Side-chain edits to a minibinder against a protoporphyrinogen oxidase

The surface this binder covers is a largely hydrophobic helix and its neighboring loops on menaquinone-dependent protoporphyrinogen oxidase from Clostridium gasigenes. The binder is a helical protein of 85 residues.

Target sequence: MKITIVYGTNYGTSEKVANILKDKLKGQVTLVNIKTSPNVDLSKIDKLIIGGSIKIGQIPKELKRWINNNLSEIIAKKPYLYMCAGEEDEEKLKAIWEMNYPKKILESAVCKTFVGGEMDITKLNFFMKTLLKIVKGKLESSSNLKDDSIENLSNLINSK

Starting binder sequence: SNLSPKEAAALLQKYKDLFFEAVDKGDLKKQIKFLEKAIAVMDEIFADYSDEEIDFILGEVDLDRQAREDMYDYLDRLRKKKAAQ

The two are predicted to dock like this:
Amino acid sequence: MKITIVYGTNYGTSEKVANILKDKLKGQVTLVNIKTSPNVDLSKIDKLIIGGSIKIGQIPKELKRWINNNLSEIIAKKPYLYMCAGEEDEEKLKAIWEMNYPKKILESAVCKTFVGGEMDITKLNFFMKTLLKIVKGKLESSSNLKDDSIENLSNLINSK
Amino acid sequence: SNLSPKEAAALLQKYKDLFFEAVDKGDLKKQIKFLEKAIAVMDEIFADYSDEEIDFILGEVDLDRQAREDMYDYLDRLRKKKAAQ
């Protein structure tokens, strides 16, 4: 079983989740950071996982570009999707999925899993710190990864 | 571009401050207006100036090169929010 996890990360959370999944998945798991390895060969993989960290409601642009450039091939793989975000409201999470992924990807995907998020304010530039301080007053580091959601995702992938 | 690095920094600072004022007041139209103006200055800076001049201008206004991408990302979010009203 050849499994590839393609992830886009701004501050490392999506990468952290990808590594957790690698340790739980049965088979040969390859991790691809789309920011550093934009050419992904999908022809020889059995299962595709796509993970994105959300920043200002958006997955990384390199991940968006890769998805749009490889749309039909990704659809054919029926990917497992995970999302790292600090948002907890179900309606807002639904909107984030719809704003970030082409409708056909969302329809073809086996699942769309919200795995929680992390925010390390020491990694934010001044523009982002100022913006977040004003918009939400939330200027503190946090980690709220959903271990149960990650475990459920790994079990789904392993179940075939 | 007709602006010196110092003049470009001053213009960028002006639109940055107006943008954050609009964010603080919750004024969606002004947020979009002033973020667009800030981005236009950023785009000209990256197109017309040397790397050293870019770094000088950004340093003067407490921004980094990543801030340009963050501004574009936030503008996209604001435009989607406005379209949903």
């Amino acid at each position: 079983m050849k499994i590839t996890i393609v992830y886009g990360t701004n501050y490392g959370t999506s990468e952290k989740v990808a590594n957790i999944l690698k340790d739980k998945l049965k088979g040969q798991v390859t991790l691809v950071n789309i920011k550093t390895s934009p050419n992904v060969d999908l022809s020889k993989i059995d299962k595709l996982i796509i993970g994105g960290s959300i920043k200002i409601g958006q997955i990384p642009k390199e991940l968006k570009r890769w998805i749009n450039n490889n749309l039909s091939e990704i659809i054919a793989k029926k990917p497992y999707l995970y999302m790292c975000a600090g948002e907890e409201d179900e309606e807002k999470l639904k909107a984030i999925w719809e704003m970030n992924y082409p409708k056909k990807i969302l329809e073809s995907a086996v699942c769309k899993t919200f795995v929680g998020g992390e925010m390390d304010i020491t990694k934010l530039n001044f523009f982002m710190k100022t913006l977040l301080k004003i918009v939400k007053g939330k200027l503190e580091s946090s980690s709220n990864l959903k271990d149960d959601s990650i475990e459920n995702l790994s079990n789904l992938i392993n179940s075939k | 571009s007709n602006l010196s690095p110092k003049e470009a920094a001053a213009l960028l600072q002006k639109y940055k401050d107006l943008f954050f004022e609009a964010v603080d007041k919750g004024d969606l139209k002004k947020q979009i207006k002033f973020l667009e103006k800030a981005i236009a200055v950023m785009d000209e800076i990256f197109a017309d100036y040397s790397d050293e001049e870019i770094d000088f201008i950004l340093g003067e206004v407490d921004l980094d090169r990543q801030a340009r991408e963050d501004m574009y990302d936030y503008l996209d979010r604001l435009r989607k929010k406005k379209a949903a009203q």

Every structure and change in binding described here is computed rather than measured. Each candidate is made from, and compared with, the best design so far, called the template. Residues belong to the binder unless identified as the target's.

The first candidate, p.Phe19Ser/p.Asp64Gly, has lower predicted binding than the starting template. In the template, Phe19 on helix 1 rests against target Phe127 and Leu131, while loop residue Asp64 hydrogen-bonds to target Asn125. The candidate has no reliable placement. Either lost side chain could be responsible, and neither edit is kept.

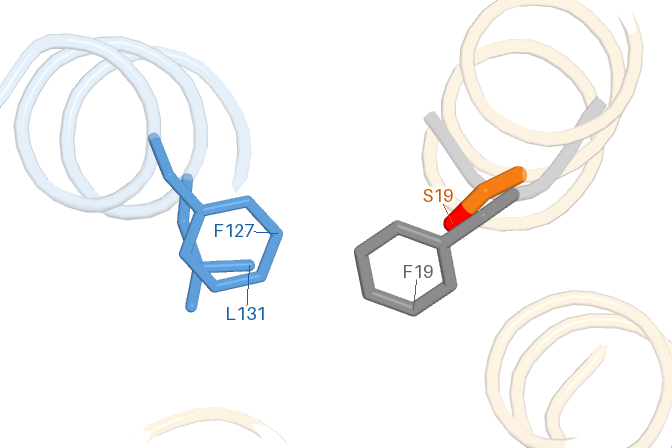
The p.Phe19Ser edit near target Phe127 and Leu131, with the old side chain gray, the new one orange and target residues blue. Dashes in these pictures mark polar contacts in a single prediction; the text follows the consensus of the predictions, so the two can differ.

Relative to the template, p.Lys16Phe/p.Asp64Asn/p.Arg77Val is predicted to favor complex formation. Lys16 on helix 1 only grazes target Phe126, whereas Phe16 lies against target Phe127. Asn64 retains the hydrogen bond to target Asn125, and Val77 on helix 4 still meets target Ile56. Elsewhere, Leu35 gains contact with target Phe127, and Asp62 forms a backbone hydrogen bond with target Phe126. Added nonpolar contact may help, though no edit is isolated. This becomes the template.

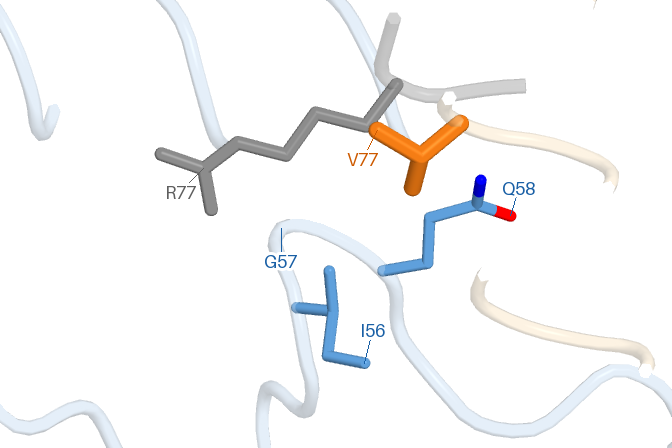
The p.Arg77Val edit beside target Ile56, Gly57 and Gln58.

The pair p.Leu63Val/p.Glu69Lys is predicted to reduce affinity sharply. Loop residue Leu63 touches target Asn125, Phe126 and Phe127, and Glu69 on helix 4 forms a salt bridge with target Lys35, although it also lies near target Glu62. Shorter reach or reversed charge might explain why the candidate finds no dependable pose. The template stands.

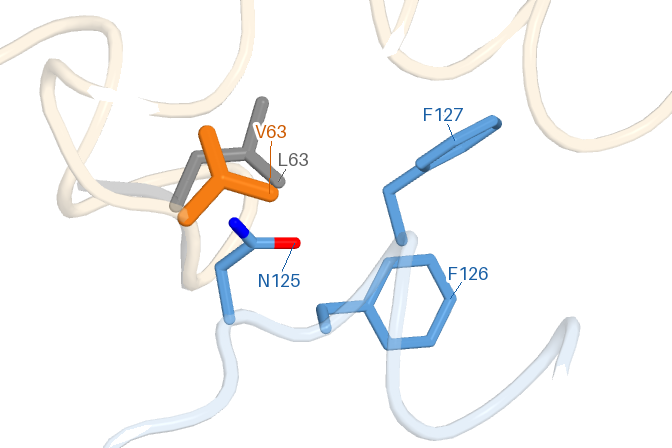
The p.Leu63Val edit with target Asn125, Phe126 and Phe127.

For p.Asp70Val, the direction of predicted binding is steeply downward. Asp70 on helix 4 forms a salt bridge with target Lys55 and a hydrogen bond with target Asn125. Valine can make neither, and the modelled complex becomes uncertain. This single edit, which is discarded, suggests that the carboxylate is a polar anchor.

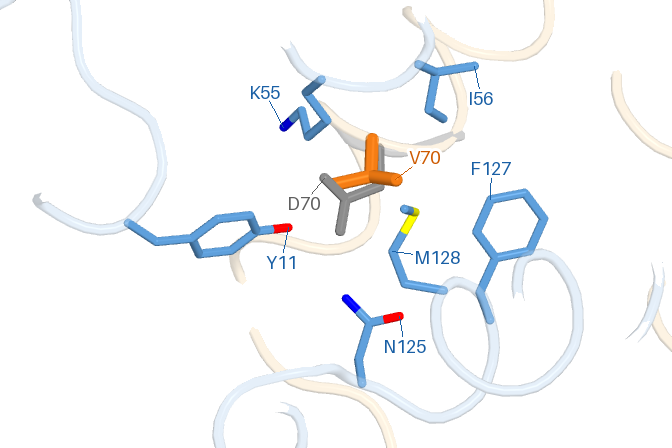
The p.Asp70Val edit among target Tyr11, Lys55, Asn125 and Met128.

With p.Phe16Ala/p.Tyr72Ile, binding is expected to fall far below that of the template, which is retained. Alanine removes the ring lying against target Phe127, while Tyr72 on helix 4 only brushes target Lys61. Lost aromatic packing is plausible, but without a trustworthy pose the cause stays open.

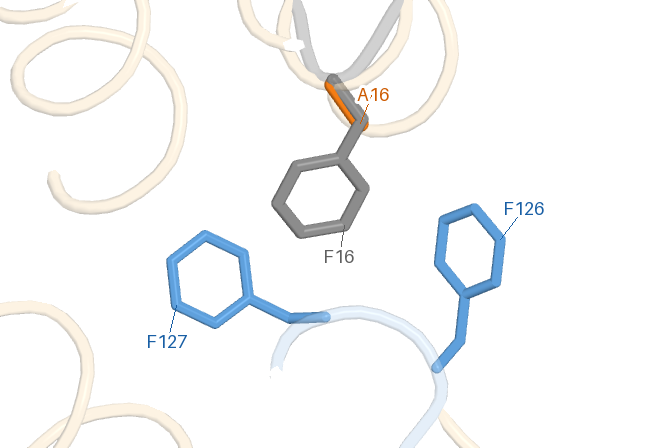
The p.Phe16Ala edit near target Phe126 and Phe127.

The sequence containing p.Gln66Phe/p.Asp76Asn/p.Lys80Glu, all on helix 4, is modelled as binding more loosely. Phe66 and Glu80 make only marginal contact. Neutral Asn76 gives up a salt bridge to target Lys61, and Asp73 loses its bridge to that lysine too. Weaker charge pairing may be the cost, and the edits are dropped.

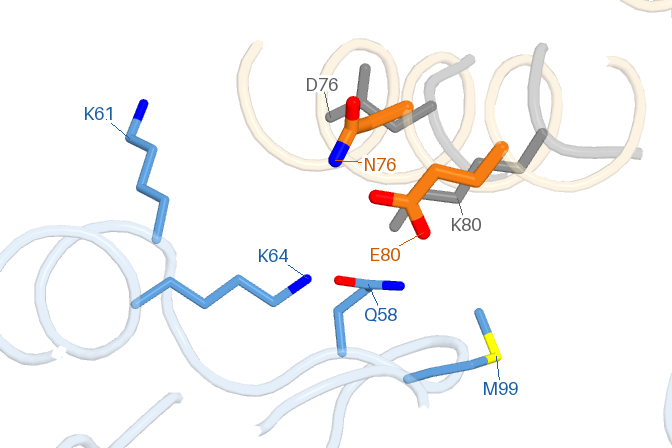
The p.Asp76Asn/p.Lys80Glu edits with target Gln58, Lys61, Lys64 and Met99.

The computed effect of p.Leu35Arg/p.Gln66Asp on binding is a large reduction. Leu35 on helix 2 contacts target Phe127, and Gln66 skims target Lys55 and Asn125. Both edits introduce charge at the interface, but no convincing complex emerges to show which matters. The template is unchanged.

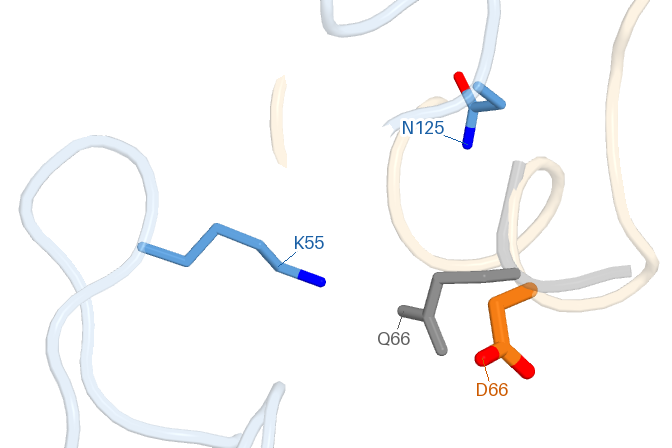
The p.Gln66Asp edit near target Lys55 and Asn125.

In the prediction, p.Asn2Ser/p.Val61Ala/p.Asp62Gly seems to leave complex formation about the same. Position 2 has no lasting target contact, and position 61 only grazes target Phe126 either way. Gly62 loses its loop position's packing against that residue but keeps the backbone hydrogen bond, which needs no side chain. The edits are not carried forward.

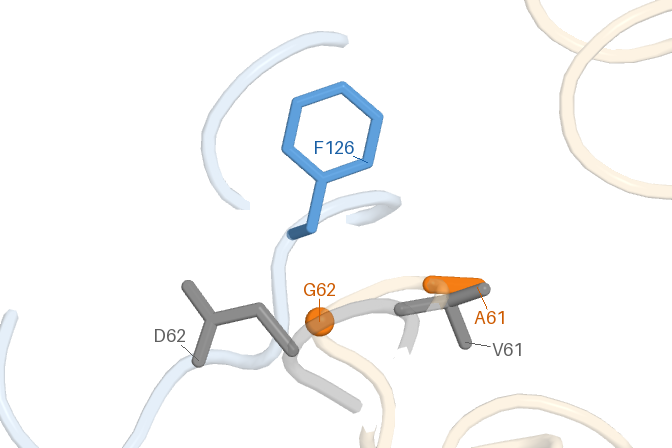
The p.Val61Ala/p.Asp62Gly edits beside target Phe126.

The edit p.Tyr74Leu is predicted to enhance affinity. Tyr74 on helix 4 contacts target Ile56, Phe127 and Leu131; Leu74 meets target Phe127, Thr130 and Leu131 in a shifted pose. Gln66 gains a hydrogen bond to target Lys35, and Asp70 one to target Tyr11, while Phe20 leaves target Phe127, Thr130 and Leu131. The smaller, nonpolar side chain may let helix 4 settle better against the target's loops. This is the new template.

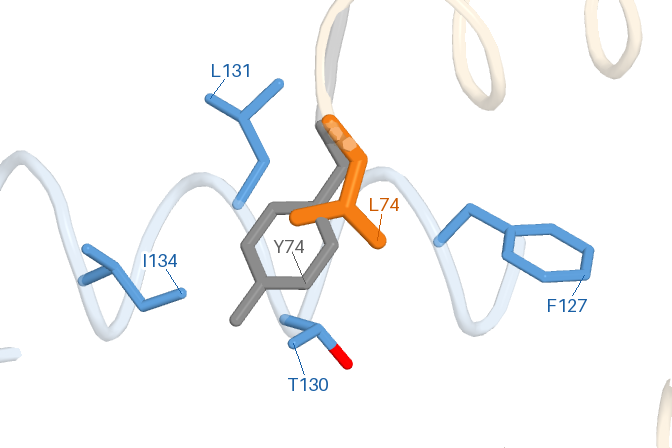
The p.Tyr74Leu edit with target Phe127, Thr130, Leu131 and Ile134.

For p.Phe16Leu/p.Asp70Glu, predicted binding moves strongly downward. Phe16 contacts target Phe127, and Asp70 now links target Tyr11, Lys55 and Asn125. The candidate cannot be placed reliably and is set aside. Glutamate keeps the charge but may be too long for this network, although the edit at position 16 could contribute.

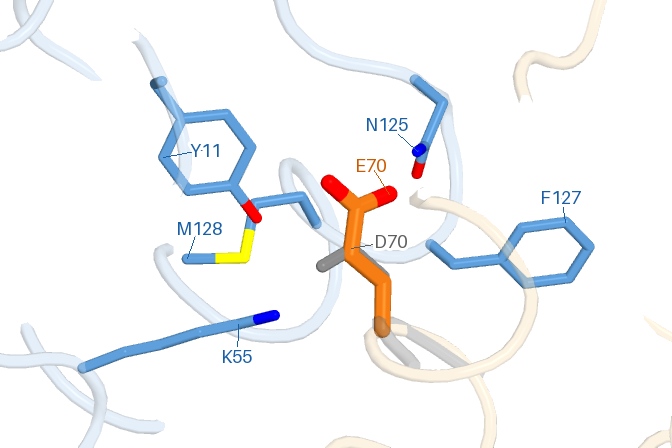
The p.Asp70Glu edit among target Tyr11, Lys55 and Asn125.

With p.Phe16Lys/p.Leu35Asp, binding is expected to increase. Both old side chains lie against target Phe127, and both new ones scarcely reach it. Meanwhile Ala38 gains contact with that ring, and Phe19 with target Thr130. Repacking may compensate, but the contacts do not fully explain the gain. This becomes the template, restoring the original Lys16.

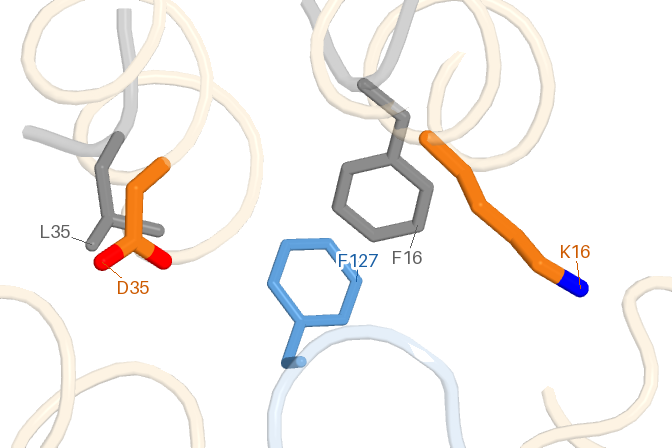
The p.Phe16Lys/p.Leu35Asp edits around target Phe127.

The sequence containing p.Phe19Gln is predicted to bind far more loosely. Phe19 nestles against target Phe126, Phe127 and Thr130, and polar glutamine probably cannot replace its broad nonpolar face. No dependable pose results, so Phe19 stays.

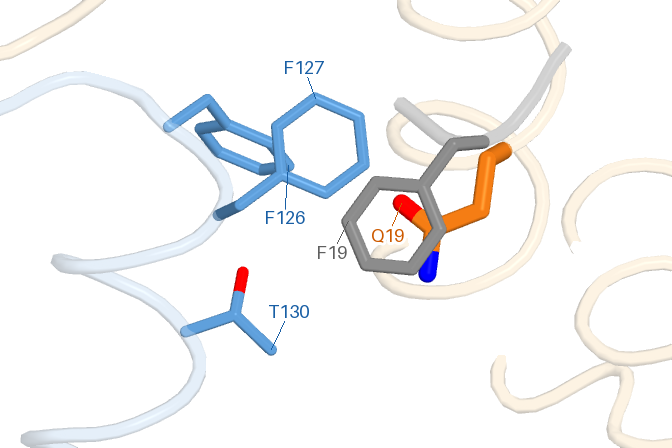
The p.Phe19Gln edit with target Phe126, Phe127 and Thr130.

The modelled effect of p.Phe19Tyr/p.Val23Ala/p.Leu74Phe is a large loss of binding. The edits add a hydroxyl to Phe19, trim Val23 where it meets target Phe126, and enlarge Leu74 against target Phe127, Thr130 and Leu131. Any of these could spoil a close fit. The candidate's placement is uncertain, and the template remains.

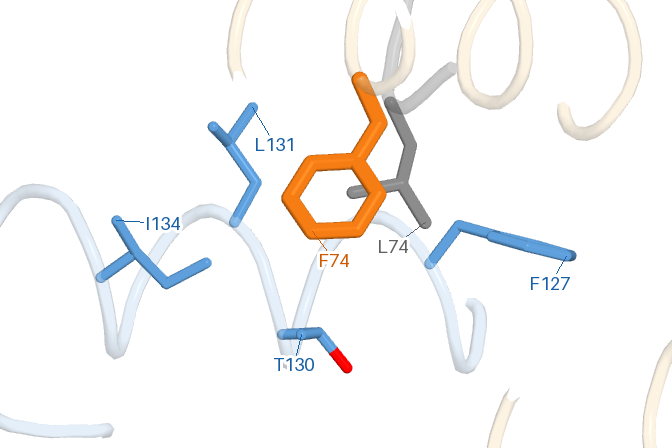
The p.Leu74Phe edit near target Phe127, Thr130, Leu131 and Ile134.

Relative to the template, p.Glu69His/p.Met71Phe is predicted to strongly disfavor complex formation. Replacing Glu69 removes a negative charge near target Glu62, which might seem helpful. However, flexible Met71 on helix 4 fits against target Phe127, where a rigid ring may crowd. No reliable pose confirms this, and both edits are dropped.

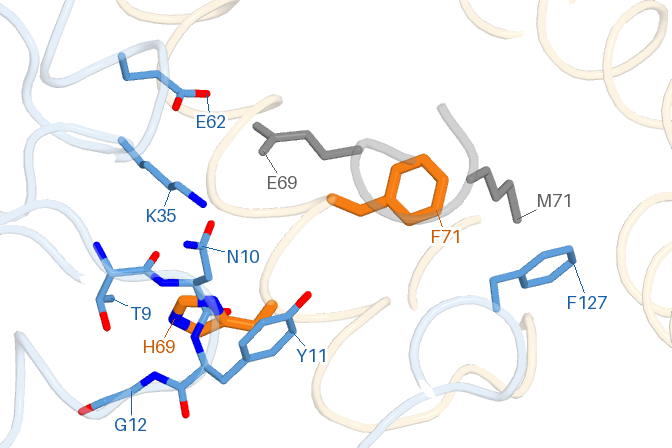
The p.Glu69His/p.Met71Phe edits with target Tyr11, Lys35, Glu62 and Phe127.

The combination p.Phe20Ala/p.Glu21Ala/p.Asn64Asp is predicted to roughly preserve affinity. Ala20 still contacts target Phe126, position 21 makes no steady contact, and Asp64 hydrogen-bonds to target Asn125, which Asn64 now only brushes. Nearby packing is both gained and lost, perhaps evening out. The template is kept.

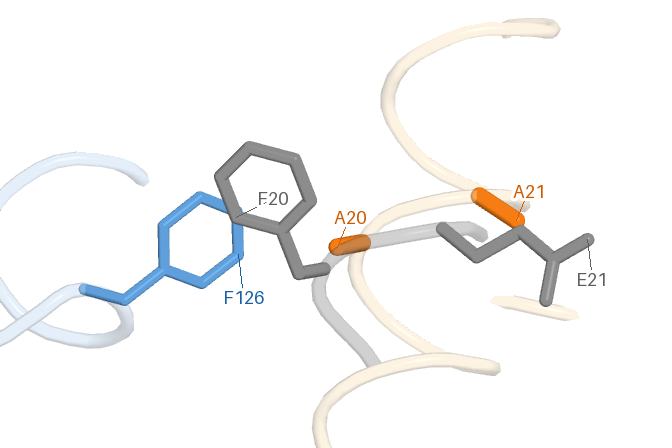
The p.Phe20Ala/p.Glu21Ala edits with target Phe126.

For p.Lys16Leu/p.Phe19Ile, computed binding points downward. Leu16 reaches target Phe126 and Phe127, but Ile19 holds only target Phe126, giving up target Phe127 and Thr130. Phe20 and Val23 also lose their packing. New contacts, including a salt bridge from Asp35 to target Lys129, apparently fail to compensate, and the edits are not adopted.

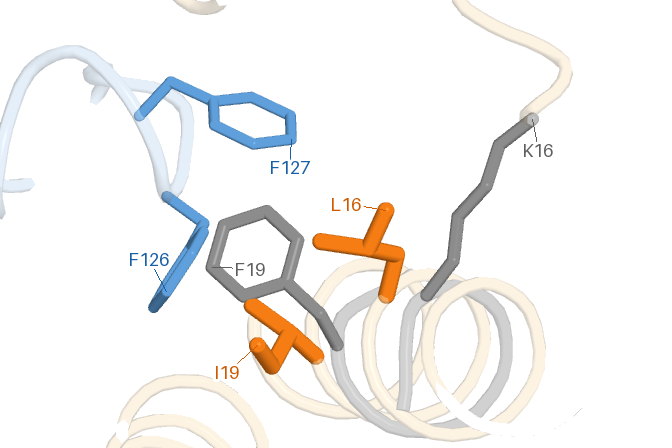
The p.Lys16Leu/p.Phe19Ile edits beside target Phe126 and Phe127.

With p.Ser4Arg/p.Phe20Ala/p.Arg68His, binding is expected to decrease greatly, so the template stays. Ser4 and Arg68 have no lasting target contact, and alanine at position 20, beside target Phe126, is tolerated in an earlier combination. The contacts do not explain why this candidate lacks a dependable pose.

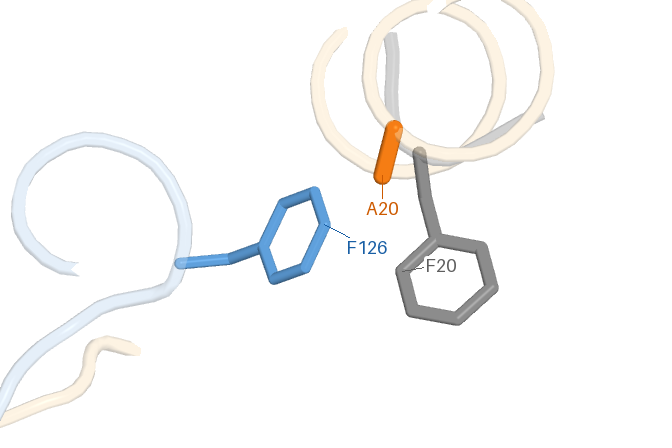
The p.Phe20Ala edit next to target Phe126.

The sequence containing p.Leu63Ile/p.Glu69Asp/p.Met71His is modelled as binding much more loosely. Leu63 rests on target Asn125, Glu69 lies near target Glu62, and Met71 contacts target Phe127. Polar histidine may suit that ring poorly, but the complex is uncertain and the edits cannot be separated. None is kept.

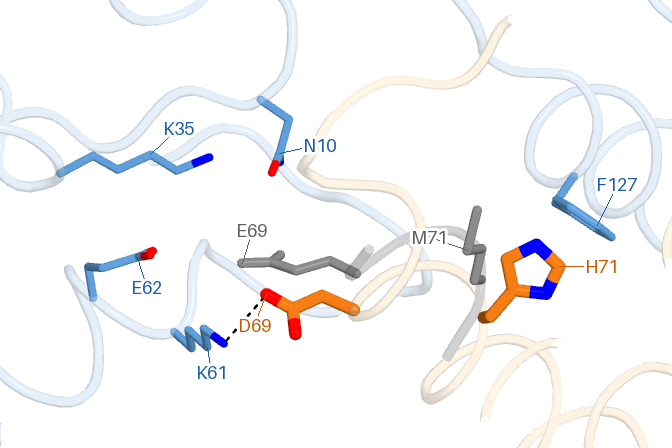
The p.Glu69Asp/p.Met71His edits with target Lys35, Glu62 and Phe127.

The best design overall carries p.Leu35Asp/p.Asp64Asn/p.Tyr74Leu/p.Arg77Val. Its predicted binding is far better than the starting design's, and its interface is modelled with confidence.

Final binder sequence: SNLSPKEAAALLQKYKDLFFEAVDKGDLKKQIKFDEKAIAVMDEIFADYSDEEIDFILGEVDLNRQAREDMYDLLDVLRKKKAAQ

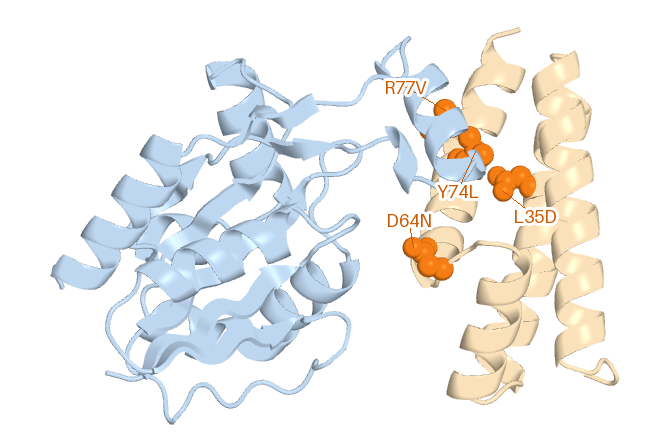
The final complex, with the target pale blue, the binder pale orange and side chains that differ from the start as orange spheres.

The predictions favor a closely fitted nonpolar face against the target's helix. Phe19 supplies an aromatic ring against target Phe126, Phe127 and Thr130, and leucine is preferred over tyrosine at position 74. Val23, Ala38 and Met71 add packing around the target's two phenylalanines, while Val77 covers target Leu131, Ile134 and Val135, though none of these four is tested alone. Toward the target's loops, the favored design is polar: Asp70 links target Tyr11, Lys55 and Asn125, supported by Gln66 and Asp73.

Side chains at positions 20 and 62 appear more negotiable, and extra hydrophobic contact at position 16 is no guarantee of improvement. The predictions argue most directly against a polar replacement for Phe19 or a nonpolar one for Asp70. From combined edits, they also caution against lengthening Asp70, putting a ring at position 71, or placing a beta-branched residue at position 63.